Designing a minibinder against a Brevundimonas blue light sensor protein

Target sequence: MGRLHRVLYASTATATTDSLLGVATILGESQRNNAQRDLTGALVAHRGQFIQVIEGPEEAIDGLLERLGRDPRHRDIRVLDRVQVERRSFEAWSMASAKVTPSVAPLLDRVVDGLGACPKETIEALRVAVT

Starting binder sequence: SEEEEAEEEMERELERALRRSRRDVREARREGDPEAVWDIMINYIASMLNIYAKYGRLDDFDYEEFLDEDVEELLSQ

Computed backbone of the complex, before any changes:
């Protein structure tokens, strides 16, 4: 039985002179692979971390998290929330392409600072950021 | 043709993304915020990939050419 899960997680992007190519490659792979694996959601880069919400079939979410844990290009992967949901909140997987607004920044700051996520509010901040 | 119109529209979107990102870099530099410049570069990469994906051209994205040309242009102000 394919159940829908939603996971909120953060990770640290490796930053070096050569890491911009690596980051671009990771983001491009994510865009392609998430579409192919029926994963929807949002990604925001904030203060050197990637903060994401991902929705999809449980098996696809399990596979995603397993691959992330084995990928040396990602560090400090922190799963902040994971729940079963009855329907999706995102129609596609999107990356934020604009500067984080002052209304969103404080929620993302809490995630980066390790101050305990407010999952529902953080997920809404990610939705606003990719709109 | 429809293909030519889509390519022109995509090119305009890419140009707008670059202009926005260059403006953001100028602002971040005036404020003395180098950490913000890194976020802006990531947002620009995201814009490019979003646009390529929107037009079905994600497999055509050349990561090394992007770094050699587009990022240098972004930071050259």
């Amino acid at each position: 039985m394919g159940r829908l899960h939603r996971v909120l997680y953060a990770s640290t992007a490796t930053a070096t002179t050569d890491s911009l190519l690596g980051v671009a490659t990771i983001l491009g792979e994510s865009q392609r692979n998430n579409a192919q694996r029926d994963l929807t959601g949002a990604l925001v880069a904030h203060r050197g971390q990637f903060i994401q919400v991902i929705e999809g079939p449980e098996e696809a979410i399990d596979g995603l998290l397993e691959r992330l844990g084995r990928d040396p290009r990602h560090r400090d992967i922190r799963v902040l929330d994971r729940v079963q949901v009855e329907r999706r909140s995102f129609e596609a997987w999107s990356m934020a392409s604009a500067k984080v607004t002052p209304s969103v920044a404080p929620l993302l700051d809490r995630v980066v600072d390790g101050l305990g996520a407010c999952p529902k509010e953080t997920i809404e901040a990610l939705r606003v950021a990719v709109t | 043709s429809e293909e030519e119109e889509a390519e022109e529209e995509m090119e305009r979107e890419l140009e707008r993304a670059l202009r926005r990102s260059r403006r953001d870099v100028r602002e971040a530099r005036r404020e003395g915020d180098p950490e913000a410049v890194w976020d802006i570069m990531i947002n620009y990469i995201a814009s490019m990939l979003n646009i390529y994906a929107k037009y079905g051209r994600l497999d055509d994205f050349d990561y090394e050419e992007f770094l050699d040309e587009d990022v240098e242009e972004l930071l050259s102000q």

The target site includes a helical stretch from Ser19 to Ala35, a strand and loop from Leu43 to Phe50, and a segment from Trp93 to Lys99. The binder meets it mainly with its second and third helices. All structures and binding outcomes here are computed, not measured. Each round changes binder residues in the current lead, initially the starting design.

Round 1. Should we worry that Asn50 to Leu might harm binding?

Result: No, predicted binding is about the same, and the change is not kept. In the second helix, Asn50 hydrogen-bonds to the backbone of target Met95. Leucine instead lies against target Trp93, Ser94 and Met95, perhaps offsetting the lost bond.

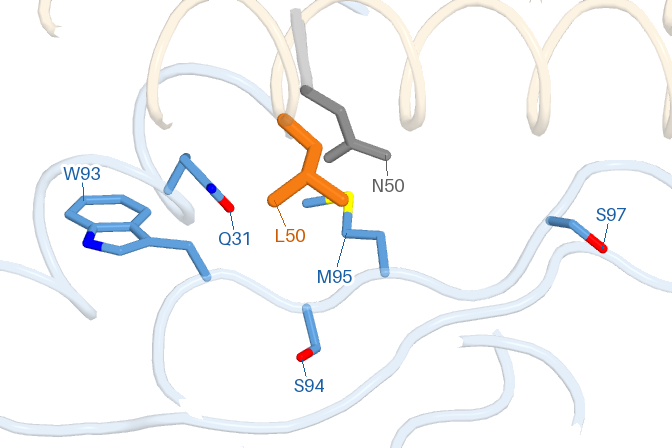
Asn50 to Leu near target Trp93 and Met95, with the old side chain gray, the new one orange and target residues blue. In every panel, a dashed line is a polar contact in that particular model; the text counts only contacts that most of the models share.

Round 2. Are Trp38 to Phe, Asp39 to Glu, Tyr63 to Leu and Glu64 to Asn together expected to increase affinity?

Result: No, a large decrease is expected. The original residues touch target Leu20, Arg47, Thr25 and Leu21, respectively. The variant has no reliably modelled placement, so its contacts cannot reveal which change matters.

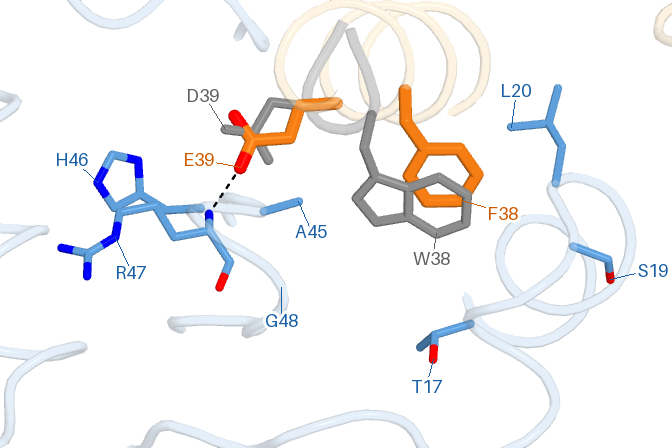
Trp38 to Phe and Asp39 to Glu, with target Leu20, His46 and Arg47.

Round 3. Does binding get better or worse with Glu35 to Gln and Trp38 to Ile?

Result: Most likely neither, so the lead stays. Gln35 moves closer to target Arg47, while the smaller Ile38 keeps target Ala15 but loses Leu20 and Val23. The large tryptophan ring seems dispensable in this pairing.

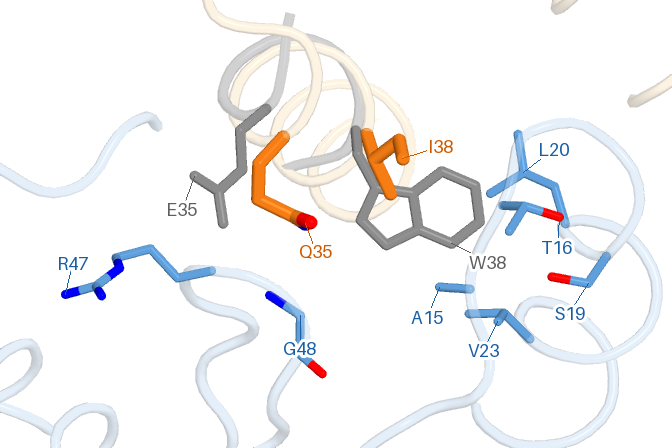
Glu35 to Gln and Trp38 to Ile, with target Ala15, Leu20 and Arg47.

Round 4. Do Asp39 to Thr and Ala46 to Leu make the binder less effective?

Result: Yes, less effective in the prediction. Thr39 loses the hydrogen bond to the target's Arg47 backbone. Leu46 reaches target Leu27 and Leu43, but binder Asn43 and Asn50 lose their bonds to the target backbone. The added bulk may displace the helix, though either change could be responsible.

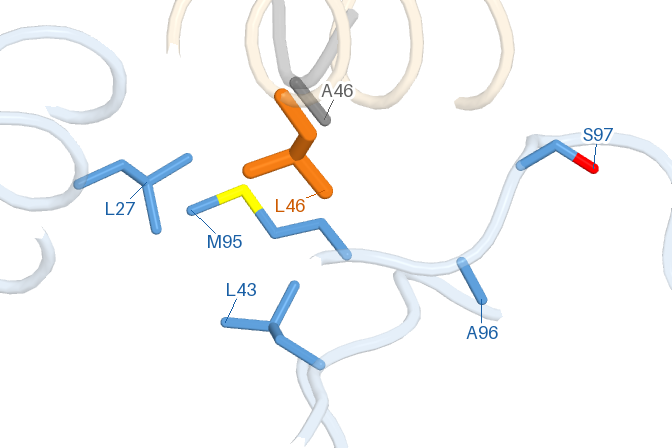
Ala46 to Leu, with target Leu27, Leu43 and Met95.

Round 5. Should we worry that Ile45 to Arg might harm binding?

Result: Yes, binding is predicted to worsen greatly, with no dependable docked arrangement. Ile45 rests against target Leu20 and Ala24, a nonpolar patch that probably cannot accommodate a long, charged side chain.

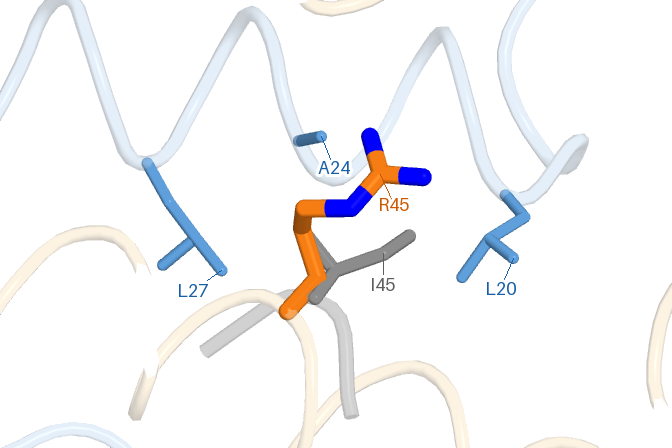
Ile45 to Arg, with target Leu20, Ala24 and Leu27.

Round 6. Is Ala53 to Phe expected to increase affinity?

Result: Yes, an increase is expected, and this becomes the current lead. Late in the second helix, alanine only grazes target Gln31. Phenylalanine spans target Gln31, Ala35 and Ser94, probably covering surface that a methyl group leaves open.

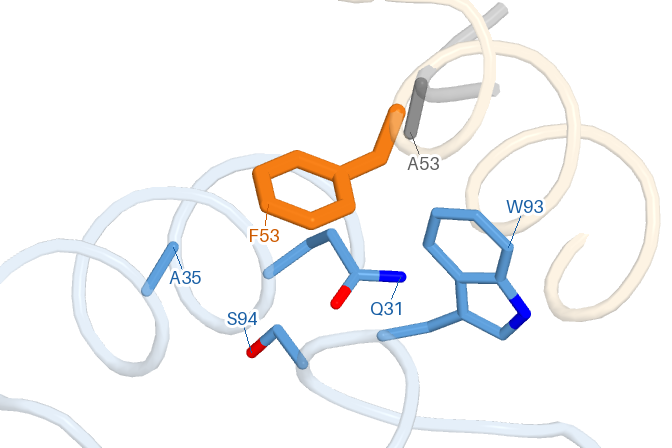
Ala53 to Phe, with target Gln31, Ala35 and Ser94.

Round 7. Does binding get better or worse with Ile42 to Val, Ser47 to Ile, Phe53 to Ile and Glu64 to Gln?

Result: Worse, most likely, so the lead stays. Val42 keeps the same partners, but Ile47 trades a hydrogen bond to target Ser97 for nonpolar contact. Ile53 loses target Ala35 and Ser94, and Gln64 draws away from target Leu21. Their separate effects are unknown.

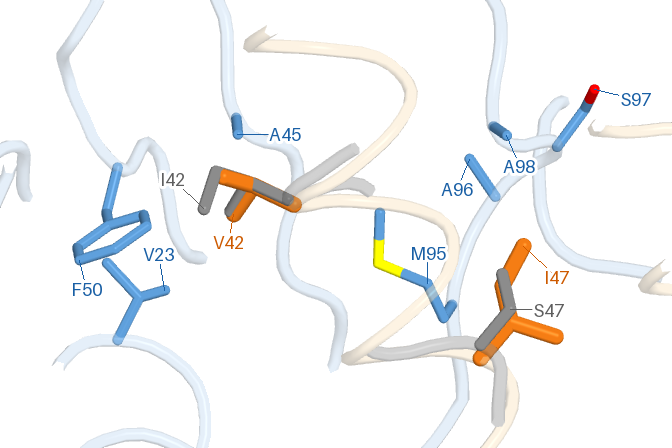
Ile42 to Val and Ser47 to Ile, with target Val23, Phe50 and Ser97.

Round 8. Do Glu15 to Arg, Trp38 to Arg, Ile42 to Val and Phe53 to Ala make the binder less effective?

Result: Yes, the modelled binding is weaker. Position 15 stays off the interface. Arg38 swaps contact with target Leu20 for backbone hydrogen bonds at Thr17 and Asp18, and Val42 loses target Phe50. Ala53 undoes the earlier gain, which plausibly contributes.

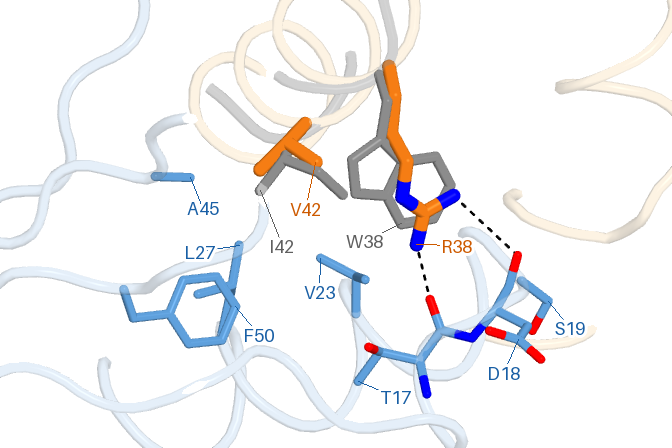
Trp38 to Arg and Ile42 to Val, with target Thr17, Asp18 and Phe50.

Round 9. Should we worry that Tyr63 to Leu might harm binding?

Result: Yes, binding is predicted to worsen. Both side chains sit against target Ala24 and Thr25 from the third helix, so the contacts do not explain the drop. The broad tyrosine ring may simply fit this surface better.

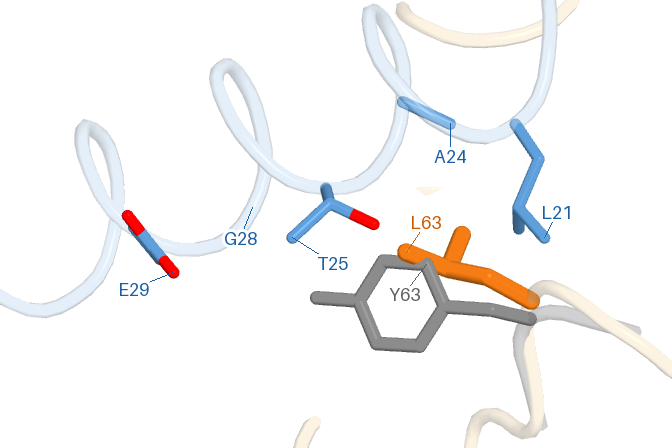
Tyr63 to Leu, with target Ala24 and Thr25.

Round 10. Is Ser47 to Asn expected to increase affinity?

Result: No, a decrease is expected. Asparagine keeps the hydrogen bond to target Ser97 and adds contact there, so no lost interaction accounts for it. With isoleucine also appearing in a weaker design, space here may be tight.

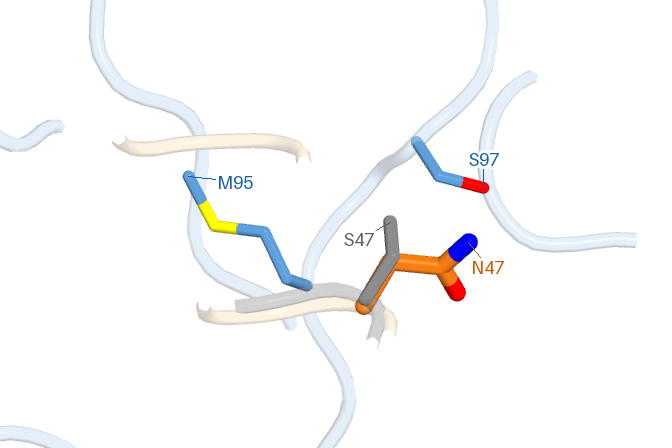
Ser47 to Asn, with target Met95 and Ser97.

Round 11. Does binding get better or worse with Ala46 to Tyr and Asp59 to Trp?

Result: Much worse, most likely. Tyr46 presses against target Leu43, Trp93 and Met95, whereas alanine only brushes the surface. In the binder's loop, Trp59 touches target Arg32 but cannot keep aspartate's salt bridge. Crowding at 46 would fit round 4 too, but is not isolated.

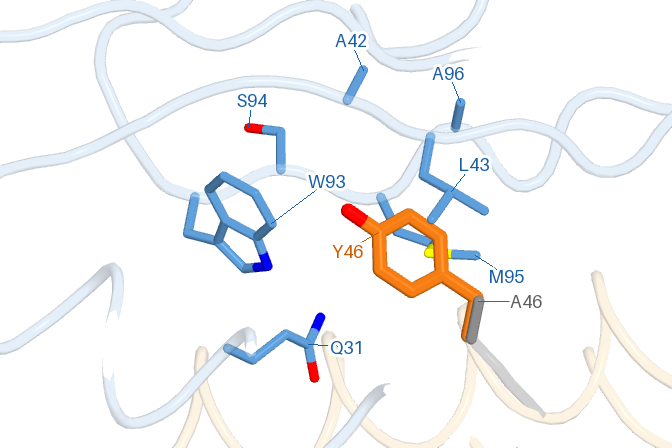
Ala46 to Tyr, with target Leu43, Trp93 and Met95.

Round 12. Do Met41 to Val, Asn50 to Ala, Phe61 to Leu and Asp70 to Val make the binder less effective?

Result: No, it is predicted to be more effective, and all four enter the current lead. Val41 still meets target Leu20, Ala50 gives up the bond to target Met95, and positions 61 and 70 make no lasting contact. Binder Leu49 gains target Ala24 and Phe53 gains target Arg32, suggesting a reseated helix, but no single change can be credited.

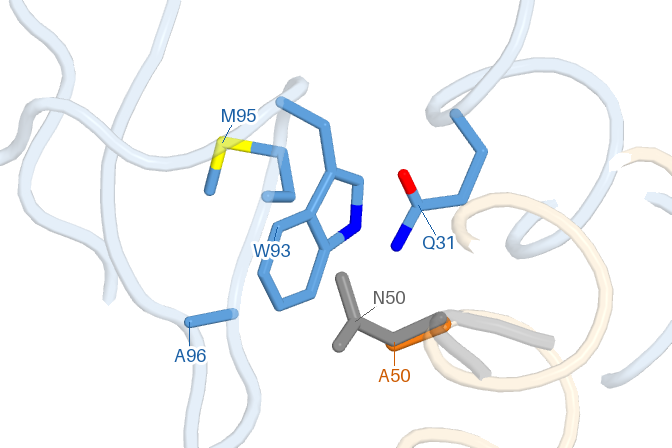
Asn50 to Ala, with target Gln31, Trp93 and Met95.

Round 13. Should we worry that Asn43 to Tyr, Ala50 to Ile, Leu58 to Ser and Leu67 to Ala might harm binding?

Result: Yes, binding is predicted to worsen greatly. Tyr43 abandons a hydrogen bond to the target's Ala45 backbone and lies along its Ser97 to Lys99 stretch. Ile50 adds contacts, but Ser58 loses target Gly28, Ala67 loses target Ala24, and binder Ser47 loses its hydrogen bond. The damage may be shared.

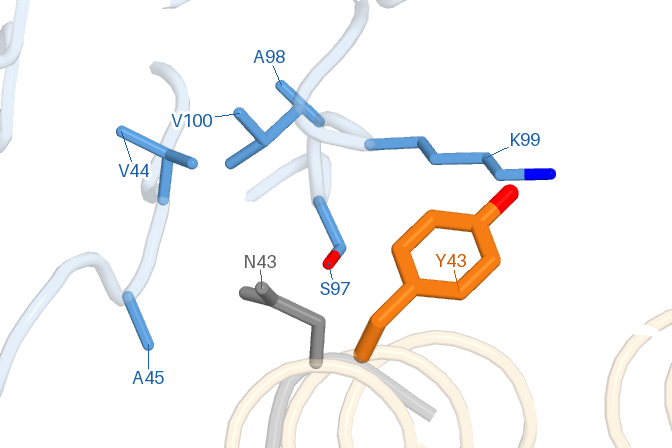
Asn43 to Tyr, with target Ala45, Ser97 and Lys99.

Round 14. Are Glu31 to Leu and Leu67 to Val together expected to increase affinity?

Result: Yes, an increase is expected, giving a new current lead. Position 31 remains away from the target, while Val67 holds target Leu20 and Leu21 but releases Ala24. Target Arg32 exchanges its salt bridge with binder Asp59 for a hydrogen bond with Tyr63. The shorter valine might let the third helix settle differently, though its effect is not isolated.

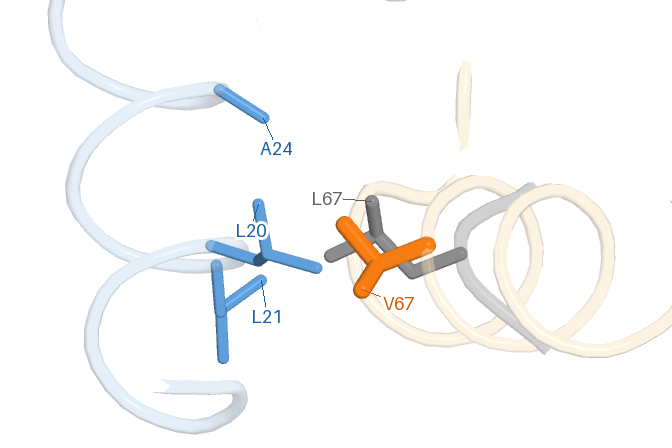
Leu67 to Val, with target Leu20, Leu21 and Ala24.

Round 15. Does binding get better or worse with Trp38 to Tyr?

Result: Most likely neither, so tryptophan stays. Tyrosine only skims target Leu20, where tryptophan makes firm contact. As in round 3, that contact appears to contribute little.

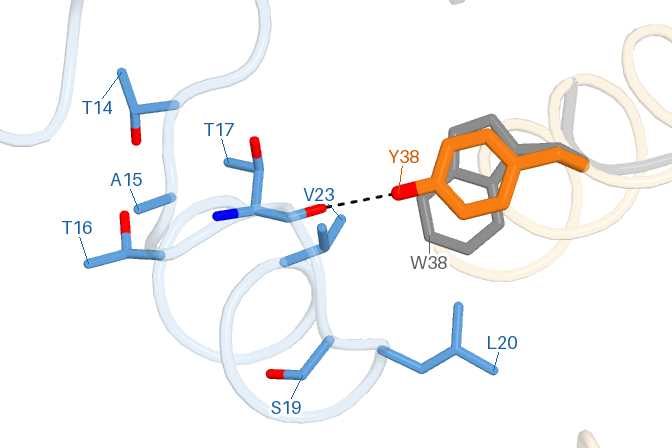
Trp38 to Tyr, with target Leu20 and Val23.

Round 16. Do Arg20 to Ser and Arg57 to Lys make the binder less effective?

Result: No, it is predicted to be about equally effective, and neither is kept. In the first helix, Ser20 removes a positive charge beside target Lys99 but also most of the contact, effects that may cancel. Loop position 57 stays clear of the target.

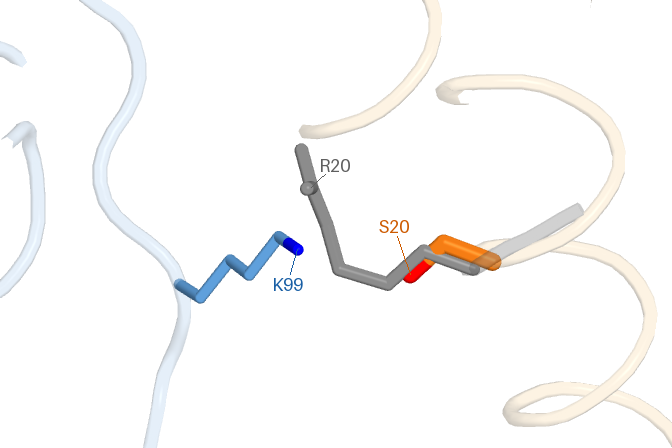
Arg20 to Ser, with target Lys99.

Round 17. Should we worry that Pro34 to Ala and Glu64 to Ala might harm binding?

Result: No, predicted binding hardly moves, and the lead stays. Position 34 has no stable target contact either way. Ala64 loses most of glutamate's contact with target Leu21, which therefore seems minor.

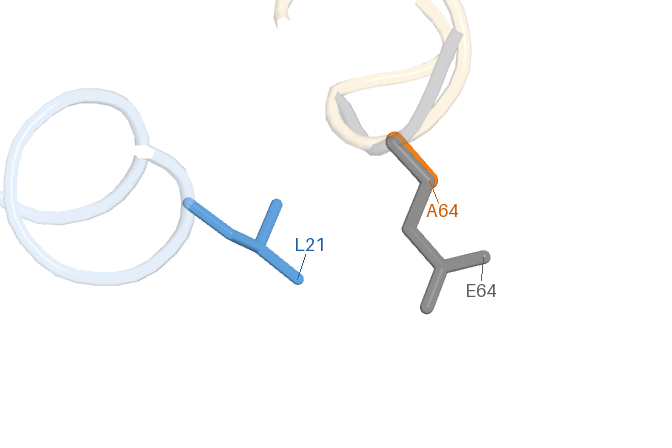
Glu64 to Ala, with target Leu21.

The best design carries the changes from rounds 6, 12 and 14, and is predicted to bind far better than the start, with a confidently modelled interface.

Final binder sequence: SEEEEAEEEMERELERALRRSRRDVREARRLGDPEAVWDIVINYIASMLAIYFKYGRLDDLDYEEFVDEVVEELLSQ

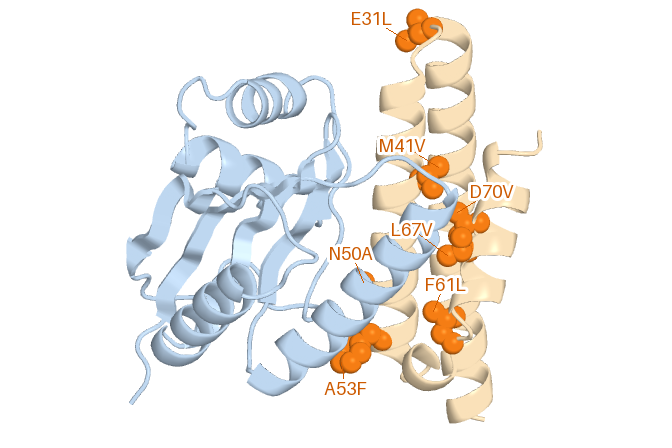
The final complex, with the target pale blue, the binder pale orange and side chains that differ from the start as orange spheres.

The predictions favor a nonpolar binder face over target Leu20 to Leu27, supplied by Val41, Ile42, Ile45, Leu49 and Val67. Single changes support phenylalanine at 53 beside target Gln31 and Ala35, tyrosine at 63 over target Ala24 and Thr25, and a small serine at 47 bonded to target Ser97. Binder Asp39 and Asn43 provide hydrogen bonds to the target backbone and look worth keeping, as does Leu58, although these are changed only in combinations. Positions 38, 50 and 64 tolerate some variation. The predictions argue against arginine at 45 and, less certainly, bulky side chains at 46.